Interviewer: A phenylalanine sits midway along a strand at the centre of this site. The target is a voltage-gated potassium channel from Thalassobacillus, possibly just one domain, and the binder is a nanobody, numbered sequentially.

Target: MENHHIIIGWNKCSKQLIQKIRDNGKKEGIILIDDSLKFIPDELPKDVSFIKGNAYNPDVLVKADIKHAKIVMITSDPAKREEEADHQSIMFTVAAKAANPNVRVITEILTRKQAENAKRVGASTIIQSSELLGGLMYNTLNYHSAQKNKI

Starting binder: QVQLQESGGGLVQAGGSLRLSCAASGHTVIILMSGWFRQAPGKEREFVGAITGIGGTTSYADSVKDRFTISRDNAKNTVYLEMNNLKPEDTAVYYCAANRVLYNDYMKLDGVDYWGQGTQVTVSS

Folding the sequences together gives this model.
């Protein structure tokens, strides 16, 4: 098992991410790791593998073959308060980089305060999802103004 | 879709040995655990043993422990069951099993994702 995607956390974000990977013809294997569910999610595509476990447990990452993974993508836990979700995502980043120092890690972070900490522990790309959404909504306000001025 | 094909079954005298093979093909899904089950006539299908995809952690039913060995060849996508010191009670159809789901280090009958067609092993007295 080589060059596969590891996705941590089952939620609406990871569901959309998996769909986009498949819609764009990506054929690499996908392993979803989640500890919040008792059983594999019914909506998980049949070509996606599932590990029930905690992603900061080294044994779970070994079973996911993180040594040969292309990328680890860490999504925020929507059931947690944003500070707790950020602490968890940082711990998952630490565990992934400890298990494979060369692996690319994308980490979703909800607060600006914790984005620098995610970088310090080795996140290759930090997605500040709340800031991105707020920026997009604000841009809609300015887009209508910009269109009017161009006439 | 995953397809599993067993081979290596047959007739063997008690005390003898056999090696079963299970070749996996036709898939993009990652198999996280592989294993073997068996079904004797008039009995329920029962767990024989399993091996995880990485690390090669094995587990066995008590009835076959120390006599059977599971191994795998990742380059060939093939899982093996080496059966030694065979007994008449080992007579069964042996089924290859594979999971894309990993909850723990063993396989439950009702949780198997993919089955082979089975291969007959007959151990004579």
């Amino acid at each position: 098992m080589e060059n596969h995607h590891i996705i941590i956390g089952w939620n609406k974000c990871s569901k959309q991410l998996i769909q986009k990977i498949r819609d764009n013809g990506k054929k690499e294997g996908i392993i979803l790791i989640d500890d919040s569910l008792k059983f594999i999610p019914d909506e998980l595509p049949k070509d996606v593998s599932f590990i029930k476990g905690n992603a900061y447990n080294p044994d779970v990452l070994v079973k996911a073959d993180i040594k040969h993974a292309k990328i680890v993508m860490i999504t925020s836990d929507p059931a947690k308060r944003e500070e707790e979700a950020d602490h968890q995502s940082i711990m998952f980043t630490v565990a992934a980089k400890a298990a494979n120092p060369n692996v690319r890690v994308i980490t979703e972070i909800l607060t600006r305060k914790q984005a620098e900490n995610a970088k310090r522990v080795g996140a290759s790309t930090i997605i500040q999802s709340s800031e991105l959404l707020g920026g997009l909504m604000y841009n809609t306000l300015n887009y209508h103004s910009a269109q009017k001025n161009k006439i | 879709q995953v397809q599993l094909q067993e081979s290596g079954g047959g007739l063997v005298q008690a005390g003898g040995s056999l090696r079963l093979s299970c070749a996996a093909s036709g898939h993009t899904v990652i198999i996280l655990m592989s294993g073997w089950f068996r079904q004797a006539p008039g009995k329920e299908r029962e767990f024989v043993g399993a091996i995880t995809g990485i690390g090669g952690t094995t587990s066995y039913a008590d009835s076959v422990k120390d006599r059977f060995t599971i191994s795998r060849d990742n380059a060939k996508n093939t899982v093996y069951l080496e059966m030694n010191n065979l007994k008449p009670e080992d007579t069964a159809v042996y089924y290859c099993a594979a999971n894309r789901v990993l909850y723990n280090d063993y396989m439950k009958l009702d949780g198997v994702d993919y089955w082979g067609q089975g291969t007959q092993v007959t151990v004579s007295s």

How do they meet?

Designer: That phenylalanine is target F50. The binder's CDR3 pairs with its strand through backbone hydrogen bonds, CDR1 lies near target I31 and S49, and CDR2 reaches target V62 and D65. All structures and effects on binding here are computed, not measured. Each trial is compared with the best design so far, the template.

Interviewer: The first change to the binder is I54S, in CDR2, where the isoleucine rests against target V62 and D65. What happens?

Designer: The modelled interaction gets stronger, and this becomes the template. Serine hydrogen-bonds to the backbone of target V62. A small polar group probably suits a spot beside a charged aspartate better than a hydrocarbon does.

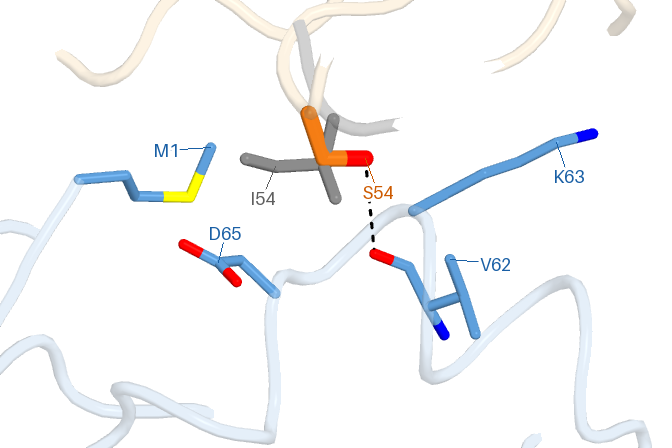
I54S near target V62, K63 and D65, with the old side chain gray, the new one orange and target residues blue. Here and below, any dashes link polar atoms that lie close in one sampled model; the text follows the consensus of the predictions, so the two can differ.

Interviewer: What about I30M/L102F? In CDR1, I30 touches target M1, H4, G29 and I31, with a backbone bond to S49. In CDR3, L102 touches target I51 and K63, with backbone bonds to F50 and K52.

Designer: This is expected to be a weaker binder. Both new residues keep those contacts, and binder S54 now touches target D65. The contacts don't explain the loss, and either change could be responsible.

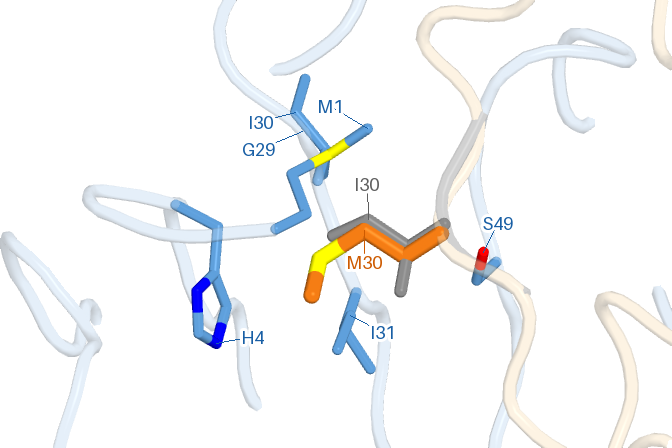
I30M among target M1, H4, G29, I31 and S49.

Interviewer: And I30S alone, at that same CDR1 position?

Designer: The modelled interaction gets much weaker. Serine keeps the backbone bond but trades isoleucine's other partners for target D47, which binder V29 stops touching. It is probably too small and polar to fill the space.

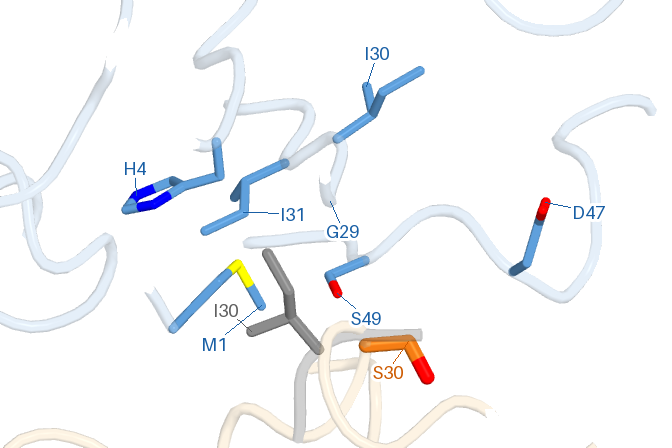
I30S with target H4, I31, D47 and S49.

Interviewer: How does I30R fare there?

Designer: A weaker binder is expected. Arginine keeps target H4, G29, I31 and the S49 bond, loses M1, and hydrogen-bonds to the backbone of E2. That bond apparently cannot make up for a compact hydrophobic fit.

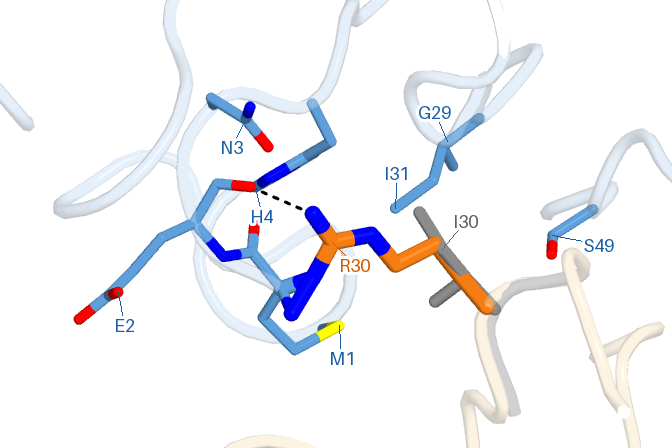
I30R with target E2, H4, G29 and I31.

Interviewer: Take L102R/Y103L. L102 lies against target I51 and K63, while Y103 touches target F39, F50 and K52 and hydrogen-bonds to the backbone of I40.

Designer: The modelled interaction becomes far weaker. Arginine loses target I51 and brings positive charge close to K63, while leucine loses F39 and the I40 bond. Repulsion and poorer packing are both plausible, but this trial cannot separate them.

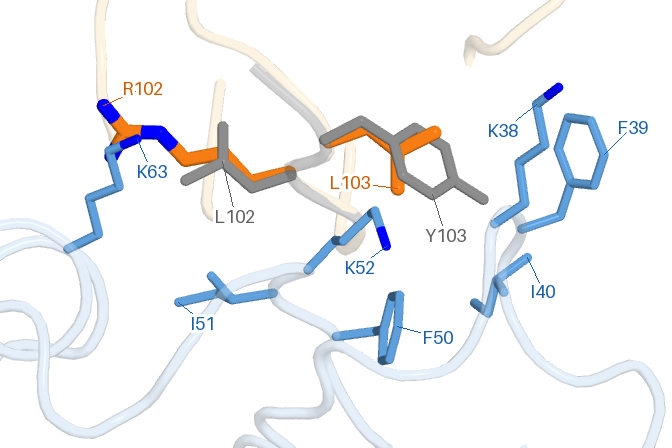
L102R/Y103L with target F39, F50, I51, K52 and K63.

Interviewer: What of R100G? This CDR3 arginine touches target K46 and S49, hydrogen-bonds to the backbones of K46 and V48, and pairs its own backbone with F50.

Designer: It is expected to be a much weaker binder, and no reliable bound arrangement emerges. Glycine removes the side chain that holds the target's loop, and its flexibility may also loosen the strand pairing.

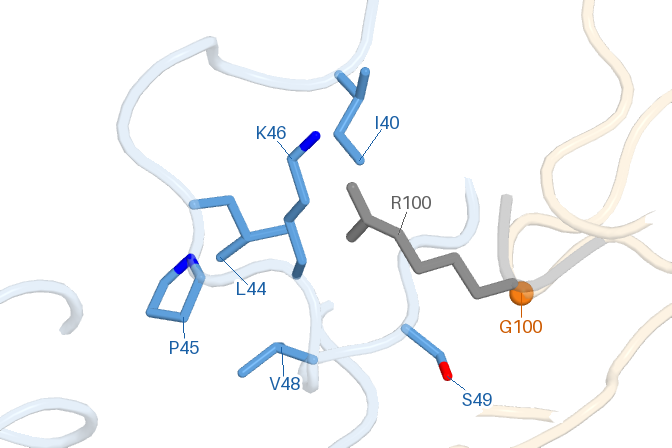
R100G laid onto the earlier design's pose, near target P45, K46, V48 and S49.

Interviewer: And L102I, replacing the leucine beside target I51 and K63?

Designer: That is expected to be a stronger binder, and it is carried forward. Isoleucine keeps the same contacts. Elsewhere, binder L32 gains target M1 and I31, and binder S54 hydrogen-bonds to target D65, though binder R100 loses its bond to target K46. Isoleucine's branching favors strand conformations, which may steady the pairing.

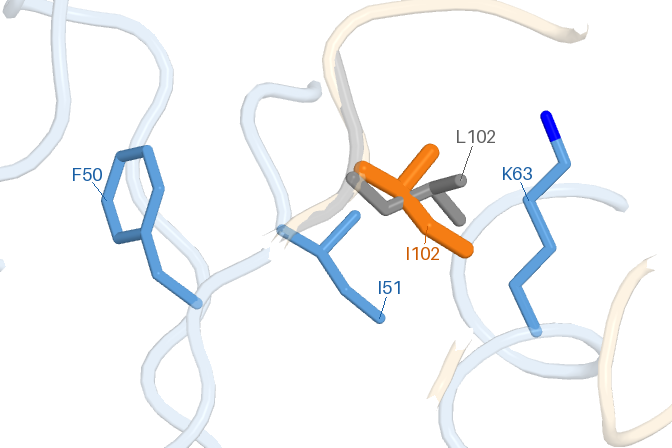
L102I beside target F50, I51 and K63.

Interviewer: In CDR1, V29 leans on target D47. What does V29S do?

Designer: The modelled interaction is about the same, so the template stays. Serine only grazes target M1, and binder I30 shifts to target D47, away from M1, H4 and G29. The loop seems able to rearrange here at little cost.

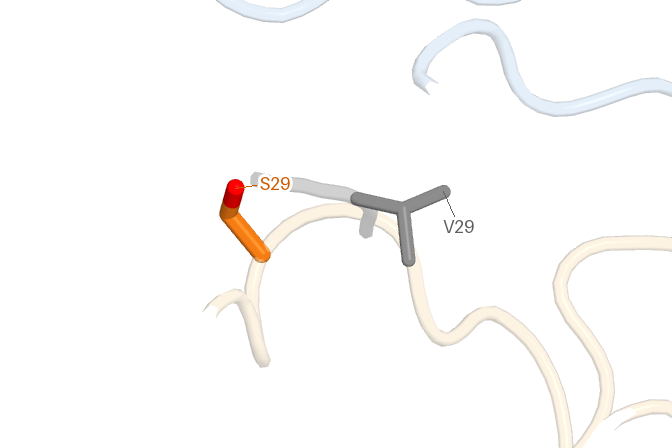
V29S with the old binder laid onto the new pose and no target residue near enough to draw.

Interviewer: M107L changes a CDR3 residue with no steady target contact. How does it do?

Designer: The modelled interaction gets much weaker. Leucine makes no steady contact either, yet binder S54 loses its bonds to target V62 and D65, and binder R100 loses one to target P45. Methionine may support the loop's shape from within the nanobody.

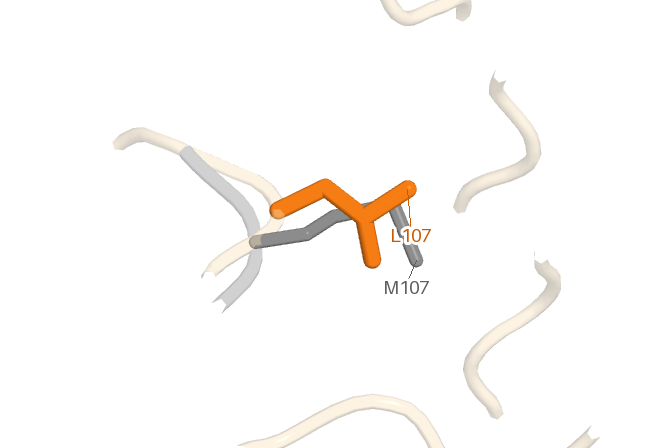
M107L, with no target residue close enough to show.

Interviewer: The binder's own I31, in CDR1, just brushes target M1. What about I31F?

Designer: Expect a far weaker binder. Phenylalanine also just brushes target M1, but binder S54 loses both hydrogen bonds and binder I102 leaves target I51. The larger ring may displace neighboring loops.

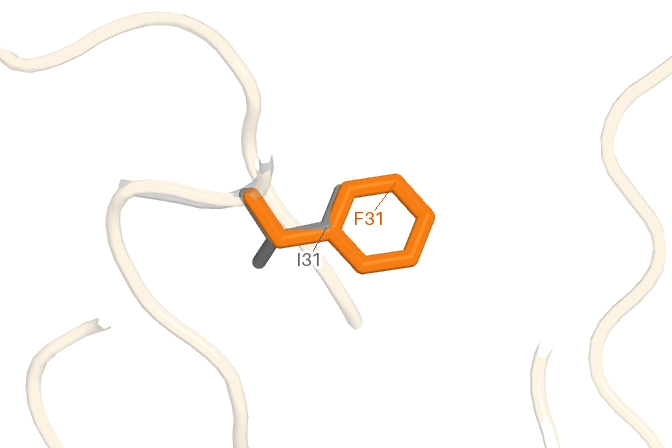
Binder change I31F, with no target residue near enough to appear.

Interviewer: Consider I30Q/R100I. I30 sits among target M1, H4, G29 and I31, and R100 now hydrogen-bonds to the backbones of target P45 and V48.

Designer: The modelled interaction is much weaker, without a trustworthy pose. Glutamine makes a hydrophobic position polar, and isoleucine has no side-chain hydrogen-bond donors. Either could be enough to explain it.

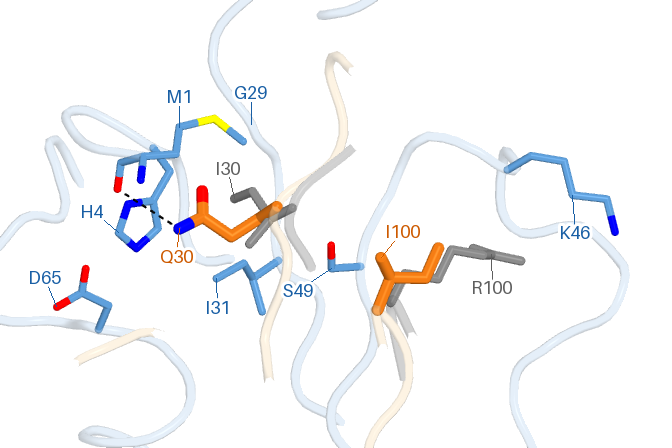
I30Q/R100I near target H4, I31, K46 and S49.

Interviewer: What if that I30 position gets a ring, with I30F?

Designer: A much weaker binder is expected. Phenylalanine keeps target H4, I31 and the S49 bond, but loses M1 and G29. Being hydrophobic seems insufficient here, and shape probably matters too.

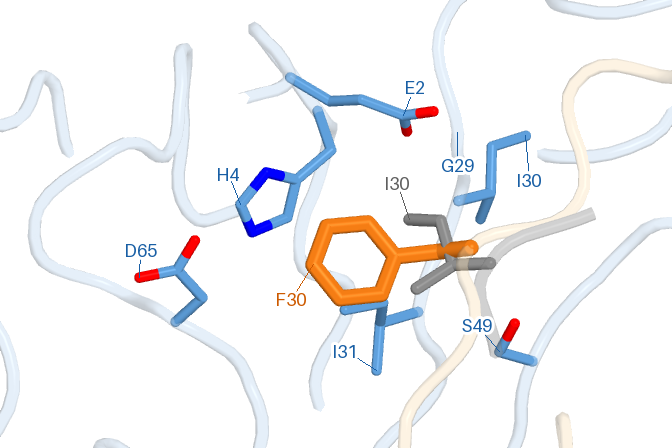
I30F with target H4, G29, I31 and S49.

Interviewer: In CDR1, L32 contacts target M1, I31, S49 and I51. What comes of L32Y?

Designer: The modelled interaction weakens sharply, and the binder cannot be placed with confidence. A large, rigid ring may not fit where leucine nestles against the target's strands.

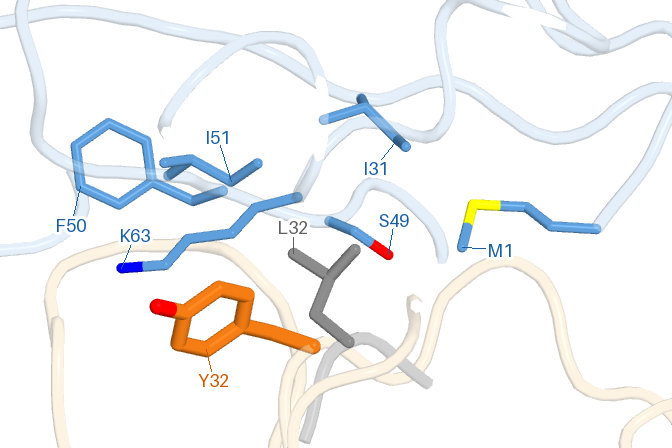
L32Y laid onto the earlier design's pose, near target M1, I31, S49 and I51.

Interviewer: And I31V/I102W? Binder I31 skims target M1, while I102 rests on target I51 and K63.

Designer: The modelled interaction is essentially unchanged, and the template stays. Both positions keep their contacts, although binder L32 loses target M1 and I31. Position 102 seems to have room for a ring, unless the two changes offset each other.

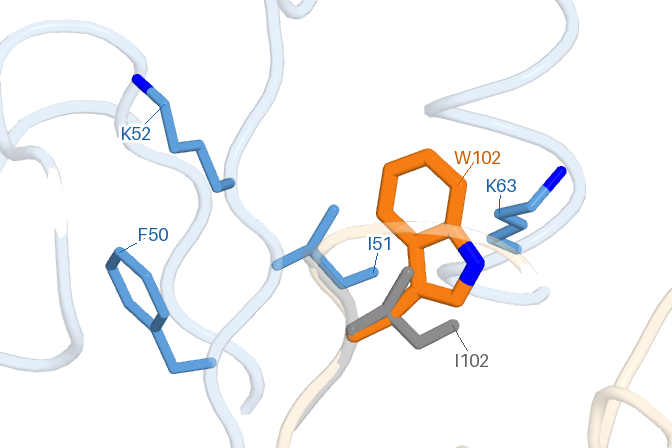
I102W beside target F50, I51, K52 and K63.

Interviewer: D105, in CDR3, forms a salt bridge with target K63. What does D105W give?

Designer: It is expected to be a far weaker binder. Tryptophan touches the lysine but cannot pair with its charge, and the binder's hydrogen bonds to target D65 and P45 disappear. The salt bridge probably helps hold CDR3 in place.

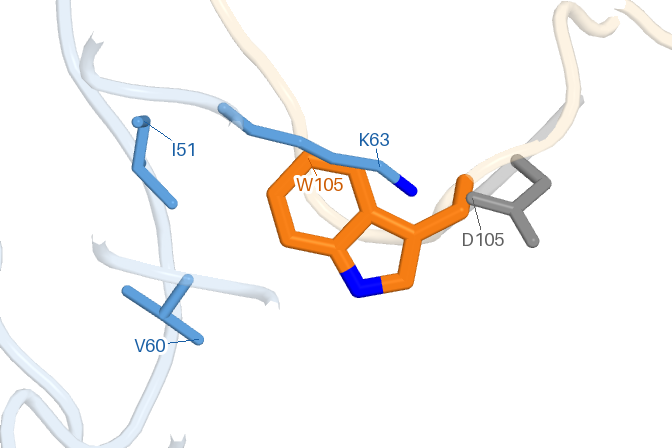
D105W near target I51, V60 and K63.

Interviewer: How about V101S/Y103I, both in CDR3? V101 touches target I40 and F50. Y103 lies against target F39, F50 and K52 and bonds to the backbone of I40.

Designer: The modelled interaction gets stronger, making this the template. Serine keeps target F50, and binder R100 picks up target I40. Isoleucine loses the hydrogen bond but keeps tyrosine's other partners, including target F39, which leucine lost earlier. Binder S54 loses its bond to target D65, and binder I102 leaves target I51. Strand-favoring isoleucine may help, but neither change can be credited alone.

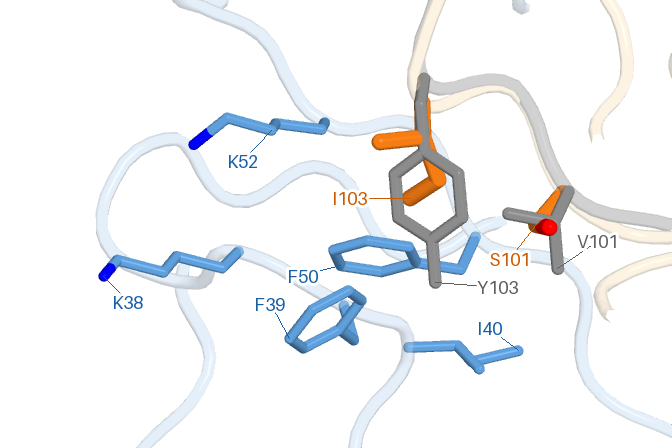
V101S/Y103I with target F39, I40, F50 and K52.

Interviewer: What does L32F do, where leucine still meets target M1, I31, S49 and I51?

Designer: This is expected to be a much weaker binder. Phenylalanine keeps those partners, but binder S54 loses target V62 and K63, and binder V29 loses target V48, despite some gains elsewhere. As with tyrosine, the ring's bulk may push the binder out of position.

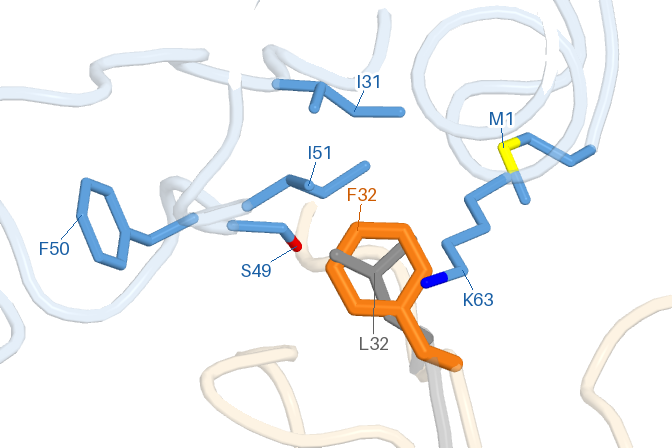
L32F with target M1, I31, S49 and I51.

Interviewer: And R100G on this template, where arginine touches target I40, K46 and S49 and bonds to the backbones of P45, V48 and F50?

Designer: Again the modelled interaction gets far weaker, with no dependable pose. Arginine's hold on the target's loop appears to outweigh its closeness to the like charge of target K46.

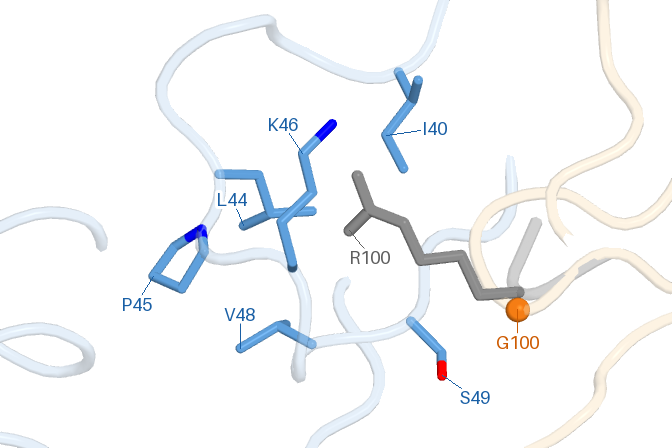
R100G laid onto the preceding design's pose, near target I40, P45, K46 and V48.

Interviewer: Which design is best overall?

Designer: The one carrying I54S/V101S/L102I/Y103I. It is expected to be a much stronger binder than the start, and its interface is predicted with confidence.

Final binder: QVQLQESGGGLVQAGGSLRLSCAASGHTVIILMSGWFRQAPGKEREFVGAITGSGGTTSYADSVKDRFTISRDNAKNTVYLEMNNLKPEDTAVYYCAANRSIINDYMKLDGVDYWGQGTQVTVSS

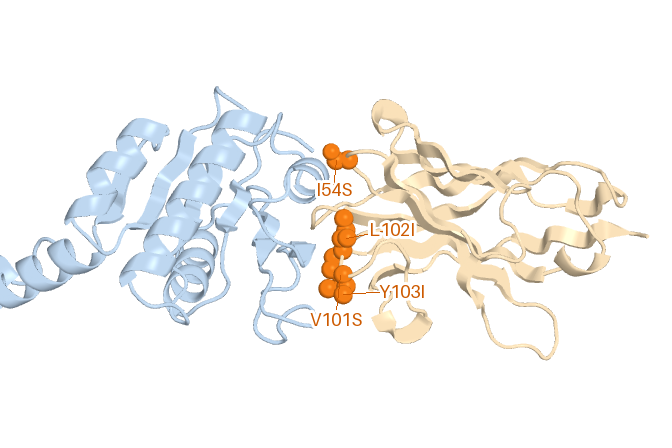
The whole final complex, with the target pale blue, the binder pale orange and side chains that differ from the start as orange spheres.

Interviewer: So what does this target want from a binder?

Designer: The predictions favor a CDR3 that pairs backbone to backbone with target F50 and K52. They favor arginine at binder position 100, bonding to the backbones of target P45 and V48, and isoleucine at 102. Serine at 101 and isoleucine at 103 are supported only as a pair. In CDR1, they favor compact aliphatic side chains, with I30 against target H4 and I31, and L32 against target S49 and I51. In CDR2, they favor a small hydrogen-bonding residue at 54, near target V62.

They disfavor rings at binder positions 30, 31 and 32, serine or arginine at 30, glycine at 100, and possibly positive charge beside target K63. They also favor keeping binder D105, which forms the starting salt bridge to that lysine, and binder M107, which seems to matter without steadily touching the target.